# Fitting a nanobody to Surfeit locus protein 2

How does a binder grip a surface that mixes oily and polar groups? This site on Surfeit locus protein 2, from flowering plants, combines helices and loops in which leucines, prolines and a tryptophan sit among amides and charges. Burying the hydrocarbon can pay, provided nearby polar groups keep water or find partners.

Target sequence: MAKKEEEENKGKEGGNLLGPPTFKEIDNGRFKCLETGHELLAHAMDSYAQSKHCRLGLIDAALTQNKPPLNMFKQDPLCRSKLICKLTGVTVNKSEEHIWKHINGKRFLSKLEQKEAEKETPNGMVEEKSEQTPQKNVKA

Starting nanobody: QVQLQESGGGLVQAGGSLRLSCVASGRTISRDPMVWFRQAPGKERKFVAAIFRRVPQYAESVKGRFTISRDNAKNTVHLQMNSLKPEDTAVYYCHSSNGGPGGSYWGKGTQVTVSS

The two are predicted to dock like this:
Amino acid sequence: MAKKEEEENKGKEGGNLLGPPTFKEIDNGRFKCLETGHELLAHAMDSYAQSKHCRLGLIDAALTQNKPPLNMFKQDPLCRSKLICKLTGVTVNKSEEHIWKHINGKRFLSKLEQKEAEKETPNGMVEEKSEQTPQKNVKA
Amino acid sequence: QVQLQESGGGLVQAGGSLRLSCVASGRTISRDPMVWFRQAPGKERKFVAAIFRRVPQYAESVKGRFTISRDNAKNTVHLQMNSLKPEDTAVYYCHSSNGGPGGSYWGKGTQVTVSS
């Protein structure tokens, strides 16, 4: 039961993570995908938006623009079909579904929680918490 | 149908505080990644803060000043903004990136103006 649910969720969740491309009319009846630069006619918009070329282009545009959730990833210099998660160091397939799965995974969330807790208060010198200067400072 | 409604914006002097709210309807957002973006006139939308389930993340420019939180009972995400600066002036947008059909939803935005 649980295994079947996971497989079904994997197959459908995250595939549209970045939403539709942005089309802008450039001439009568001609449009440009602002994210990829591809030009097309109106009747091809739906087909192009679902194409692998467009979806990969949206990922590349988001990486360049540092747009969440892609702000947490970088292009794997050794493999064009992979991304590296900046937070976890894990290599992830370059697809919206795999990105979605990774950012909702326990490894990613645990690491993010750890990083945010460590940055919140380095205590700097710890001088106010454990130093003698506390001298009746009520540290609650 | 999913709708996101921001509120809490306004005009405030530098050094002041504002608390933004984003209330979702049509979908329970307790497990969705929720993100605040802001857009200054003539600029691209920029990341401000995100909450991945229960774990916050912040842009460097707002760390220590802004706090994102989630109230699942009210299906709401908040952005507490302290020590506001004129550079924080922008329209603030709430964004849900749920990965399902439709994929992403934006609120209509709330204006934040910080005067010197």

All structures here are computer models, and all outcomes are predictions drawn from them, not measurements. Residues are numbered sequentially along each chain, not by an antibody scheme. Every substitution is in the binder, and each variant is compared with the current lead, initially the starting nanobody.

## Phenylalanine 52 to leucine, glutamine 57 to serine

Problem: In the binding loop CDR2, Phe52 packs against target Ile103, Phe108 and Leu112, and Gln57 against target Met72 and Leu112. Will smaller side chains serve?

Solution: The variant scores below the lead. Its position on the target is uncertain, so no new contacts can be read. Both substitutions may remove useful packing.

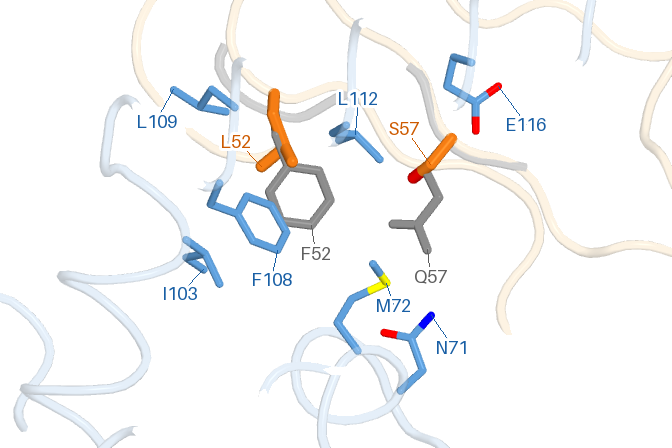
Leu52 and Ser57 overlaid on the lead's pose near target Met72, Ile103, Phe108 and Leu112, with old side chains gray, new ones orange and target residues blue. Each close-up shows one of several predicted models, with close polar atoms joined by dashes; only those that persist from model to model count as bonds in the text.

## Phenylalanine 52 to isoleucine, serine 97 to aspartate

Problem: Phe52 rests on a hydrophobic patch, while Ser97 in CDR3 grazes target Leu17 and Trp100. What do a branched chain and an acid do here?

Solution: A much weaker binder is expected, with no dependable binding geometry. Losing the ring could hurt, as could placing a charge among nonpolar neighbors.

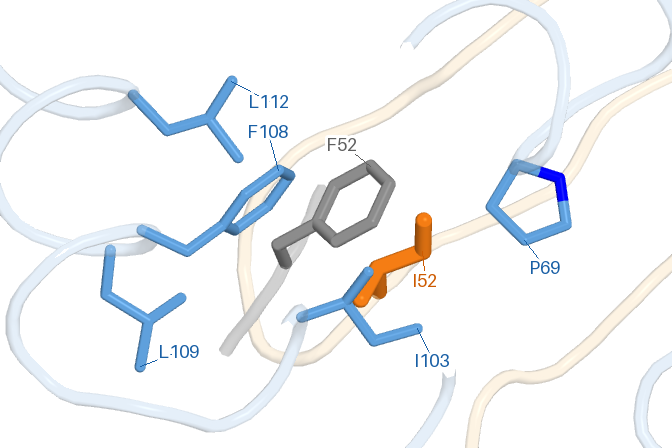
Phenylalanine 52 to isoleucine, near target Ile103, Phe108 and Leu112.

## Proline 56 to glutamine, tyrosine 58 to lysine

Problem: In CDR2, Pro56 brushes target Leu112 and Glu116, and Tyr58 brushes Glu116. Does that acid welcome an amide and a positive charge?

Solution: The pair is expected to reduce affinity. The model cannot place the binder reliably, so a salt bridge from Lys58 remains speculation.

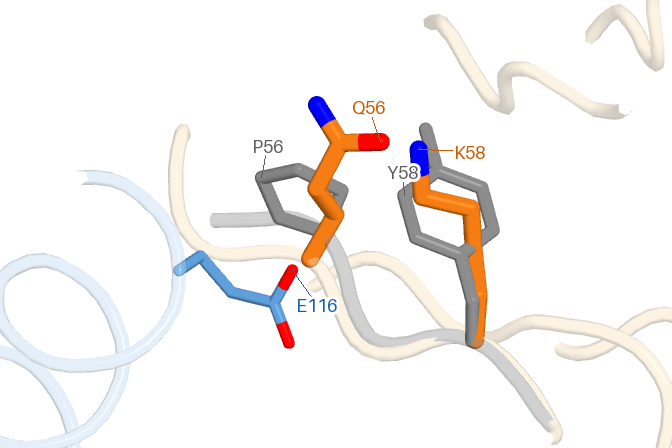
Gln56 and Lys58 overlaid on the lead's pose beside target Glu116.

## Phenylalanine 52 to leucine

Problem: With Gln57 kept, can leucine take over from Phe52 against target Ile103, Phe108 and Leu112?

Solution: This variant scores below the lead and docks ambiguously. Hydrophobicity alone seems insufficient; the broad, flat ring probably fits the patch better.

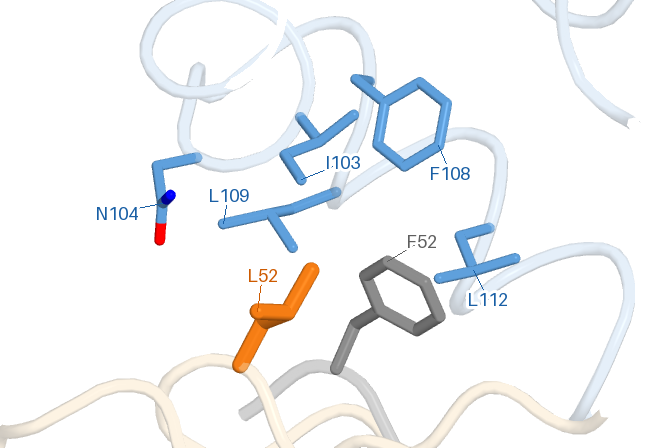
Phenylalanine 52 to leucine, near target Ile103, Phe108 and Leu112.

## Arginine 31 to phenylalanine

Problem: Arg31 in CDR1 only skims target Asn104. How does an aromatic ring fare there?

Solution: Weaker binding is expected, and the pose is unresolved. This peripheral position may offer a ring little to pack against.

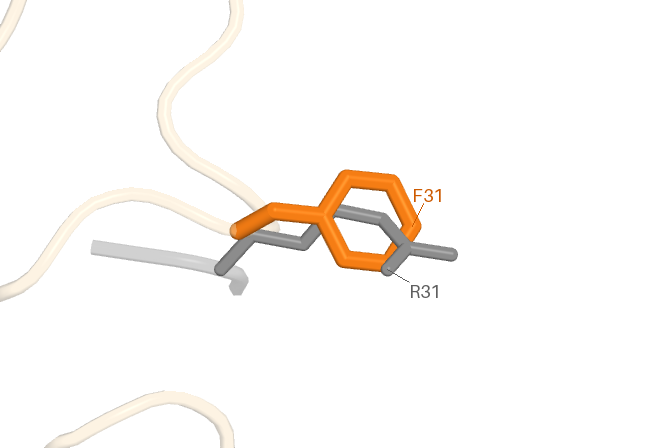
Arginine 31 to phenylalanine, with no target residue close enough to draw.

## Arginine 53 to tyrosine, asparagine 98 to tyrosine

Problem: Arg53 in CDR2 lightly touches target Asn104 and Leu109, and Asn98 in CDR3 grazes target Trp100. Are these places for tyrosines?

Solution: Together they are expected to reduce affinity. With no trustworthy model of the complex, the cause is unclear, and either substitution could be responsible.

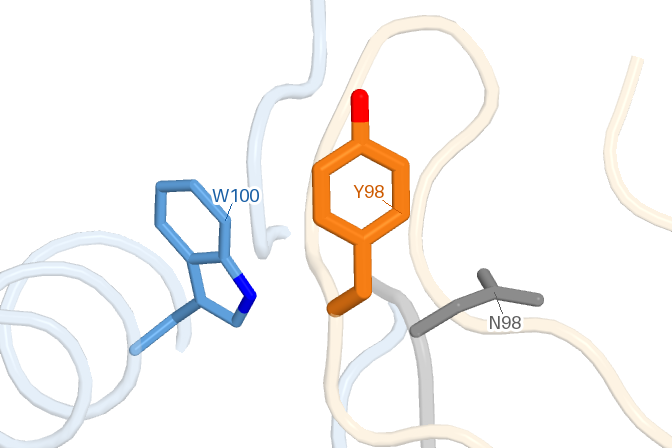
Asparagine 98 to tyrosine, beside target Trp100.

## Proline 56 to lysine

Problem: Pro56 makes glancing contact with target Leu112 and Glu116. What happens with a positive charge in its place?

Solution: The variant scores far below the lead, without a settled pose. So little contact cannot explain so large a loss. Proline restricts the backbone and may hold CDR2 in shape.

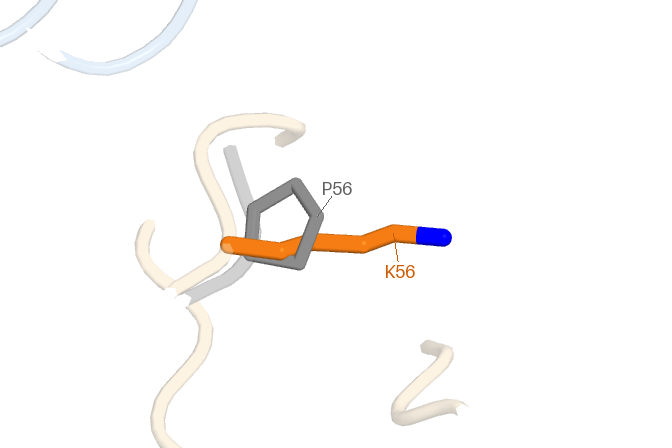
Lys56 overlaid on the lead's pose, with no target residue close enough to draw.

## Glycine 99 to arginine

Problem: Gly99 in CDR3 forms a backbone-to-backbone hydrogen bond with target Gly14. Does a long, charged side chain belong here?

Solution: It is expected to reduce affinity sharply, and the binder's placement is doubtful. Glycine may allow a close approach or backbone bend that larger residues hinder.

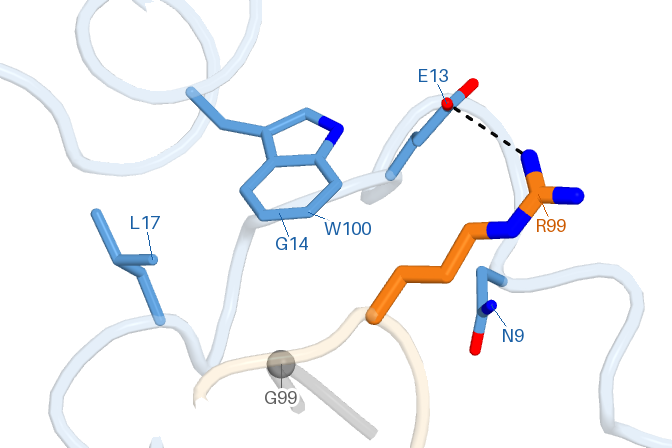
Glycine 99 to arginine, near target Glu13, Gly14, Leu17 and Trp100.

## Glycine 99 to isoleucine, serine 104 to tyrosine

Problem: Gly99 bonds to the backbone of target Gly14, and binder Ser104, also in CDR3, skims target Leu17 and Gly19. How does this loop take to uncharged bulk?

Solution: The variant is expected to be a weaker binder, and no clear pose emerges. That fits a need for glycine at 99, though Tyr104 may contribute.

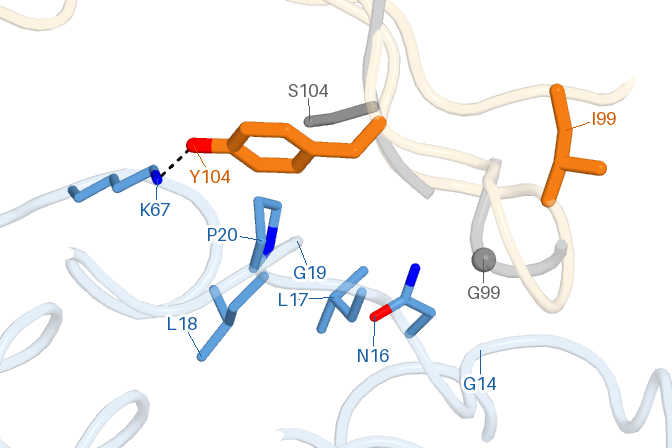
Ile99 and Tyr104, near target Gly14, Asn16, Leu17 and Gly19.

## Glutamine 57 to isoleucine

Problem: Gln57 lies against target Met72 and Leu112. Do these oily neighbors prefer an oily partner?

Solution: The variant scores far below the lead, and its contacts cannot be assigned reliably. Isoleucine, like serine earlier, lacks glutamine's reach and amide, either of which may matter.

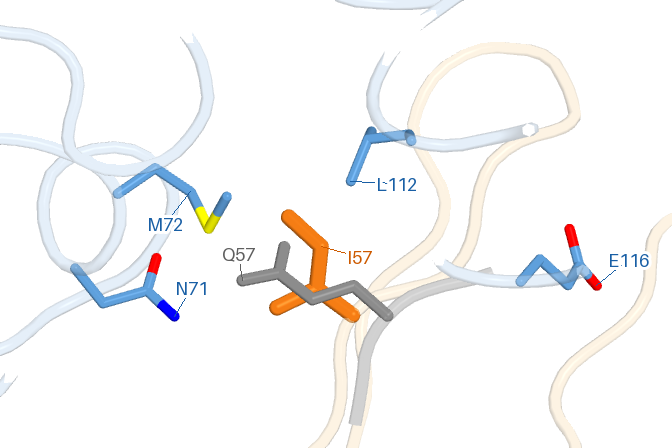
Glutamine 57 to isoleucine, near target Asn71, Met72, Leu112 and Glu116.

## Phenylalanine 52 to leucine, tyrosine 58 to leucine

Problem: Phe52 covers target Ile103, Phe108 and Leu112, while Tyr58 just reaches target Glu116. What if both rings become leucines?

Solution: Lower affinity is expected, with the docking left uncertain. Leu52 scores below the lead by itself, so this says little about Leu58.

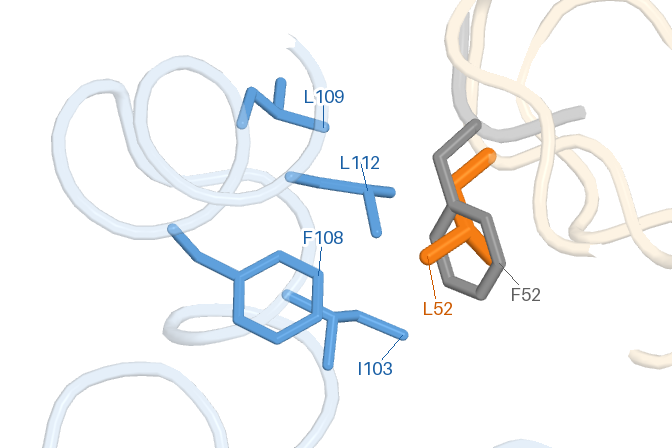
Phenylalanine 52 to leucine, facing target Ile103, Phe108, Leu109 and Leu112.

## Proline 56 to aspartate, glycine 103 to asparagine

Problem: Pro56 grazes target Leu112 and Glu116, and binder Gly103 in CDR3 grazes target Asn16 and Leu17. Do short polar side chains suit these edges?

Solution: This is expected to be a far weaker binder, and it finds no convincing pose. Proline and glycine both shape backbones, so either loop could be disturbed.

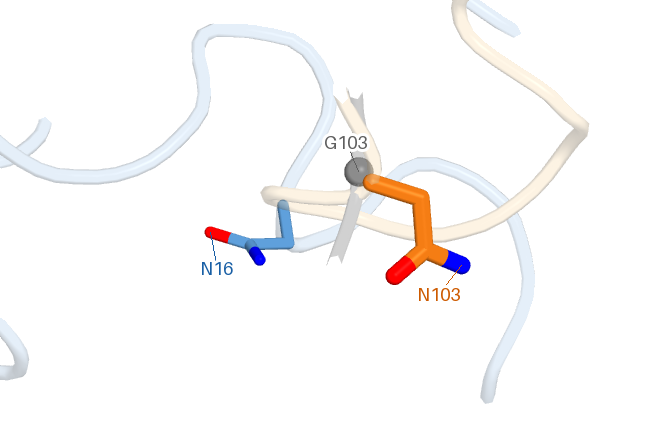
Asn103 overlaid on the lead's pose beside target Asn16.

## Proline 56 to asparagine

Problem: Pro56 sits at the fringe of target Leu112 and Glu116. What does a neutral amide do on its own?

Solution: A steep drop in affinity is expected, and the modelled arrangement is unreliable. Positive, negative and neutral replacements all appear in lower-scoring variants, pointing to the loss of proline itself.

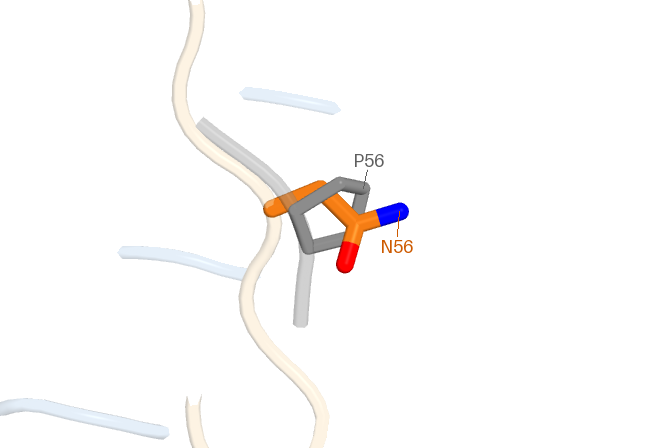
Asn56 overlaid on the lead's pose, with no target residue close enough to draw.

## Arginine 31 to tyrosine

Problem: Arg31 has only marginal contact with target Asn104. Does a ring bearing a hydroxyl suit this spot?

Solution: The variant scores below the lead, with no firm placement. As with phenylalanine, the ring may lack a surface to rest on.

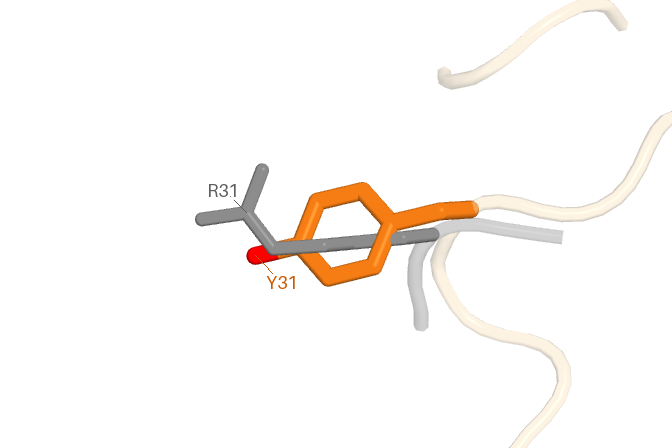
Arginine 31 to tyrosine, with no target residue close enough to draw.

## Arginine 31 to glutamine, serine 97 to leucine

Problem: Arg31 skims target Asn104, and Ser97 grazes target Leu17 and Trp100. What comes of an amide at one and a hydrocarbon at the other?

Solution: The pair is expected to enhance affinity, and this variant becomes the current lead. Gln31 still only skims Asn104, whereas Leu97 packs against target Pro69. Binder Gln57 loses its packing on target Leu112. Added hydrophobic contact is a plausible reason for the gain, but neither substitution is tested alone.

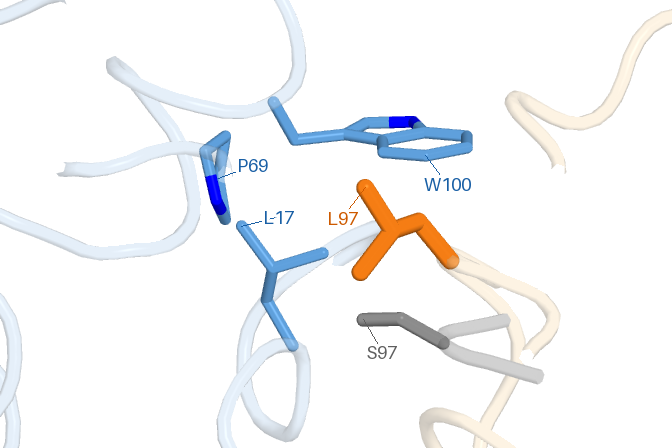
Serine 97 to leucine, near target Leu17, Pro69 and Trp100.

## Proline 33 to tyrosine

Problem: In the current lead, which carries Gln31 and Leu97, Pro33 of CDR1 packs against target Trp100. How does a larger ring fare here?

Solution: The variant scores far above the lead and replaces it. Tyr33 packs against target Pro68, Pro69 and Ile103, and the pose shifts. Binder Arg53 gains a hydrogen bond to target Asn104, while Phe52 loses its packing on target Leu112 and Leu97 leaves target Pro69. Aromatic faces pair well with proline rings, which probably helps, though the repositioning may contribute too.

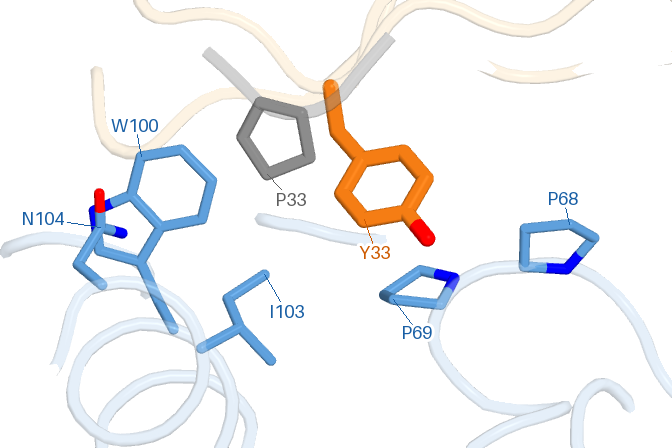
Proline 33 to tyrosine, near target Pro68, Pro69, Trp100 and Ile103.

## The resulting design

The best design combines arginine 31 to glutamine, proline 33 to tyrosine and serine 97 to leucine. It scores far above the starting nanobody, and its interface is modelled with confidence.

Final sequence: QVQLQESGGGLVQAGGSLRLSCVASGRTISQDYMVWFRQAPGKERKFVAAIFRRVPQYAESVKGRFTISRDNAKNTVHLQMNSLKPEDTAVYYCHSLNGGPGGSYWGKGTQVTVSS

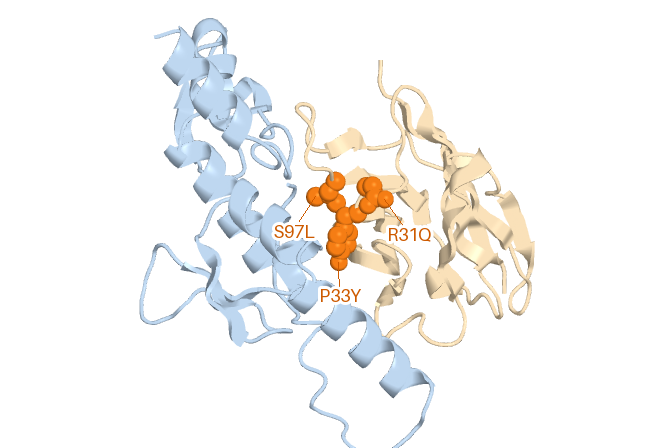
The whole final complex, with the target pale blue, the binder pale orange and side chains that differ from the start as orange spheres.

## What this target wants from a binder

The predictions favor a hydrophobic center with aromatic side chains at binder positions 33 and 52. Tyr33 covers target Pro68, Pro69 and Ile103, and Phe52 also meets Ile103. Framework Phe37 and Phe47 rest on target Lys67 and Pro68, respectively. Aliphatic groups extend the packing: Leu97 now lies against target Leu17 and Leu18, and Val55 against target Leu112 and Glu116.

Polar contacts complete the modelled interface. Binder Arg53 hydrogen-bonds to target Asn104 and packs on Leu109, while Arg54 forms a salt bridge with target Glu113. In CDR3, Gly99 and Pro101 make backbone hydrogen bonds to target Gly14 and Asn16, respectively.

Judging from variants of the starting design, the predictions favor keeping Pro56, Gln57 and Gly99. They disfavor aromatic rings at 31, aliphatic replacements at 52 and bulk at 99, and they suggest caution with any proline replacement at 56, however little that residue touches.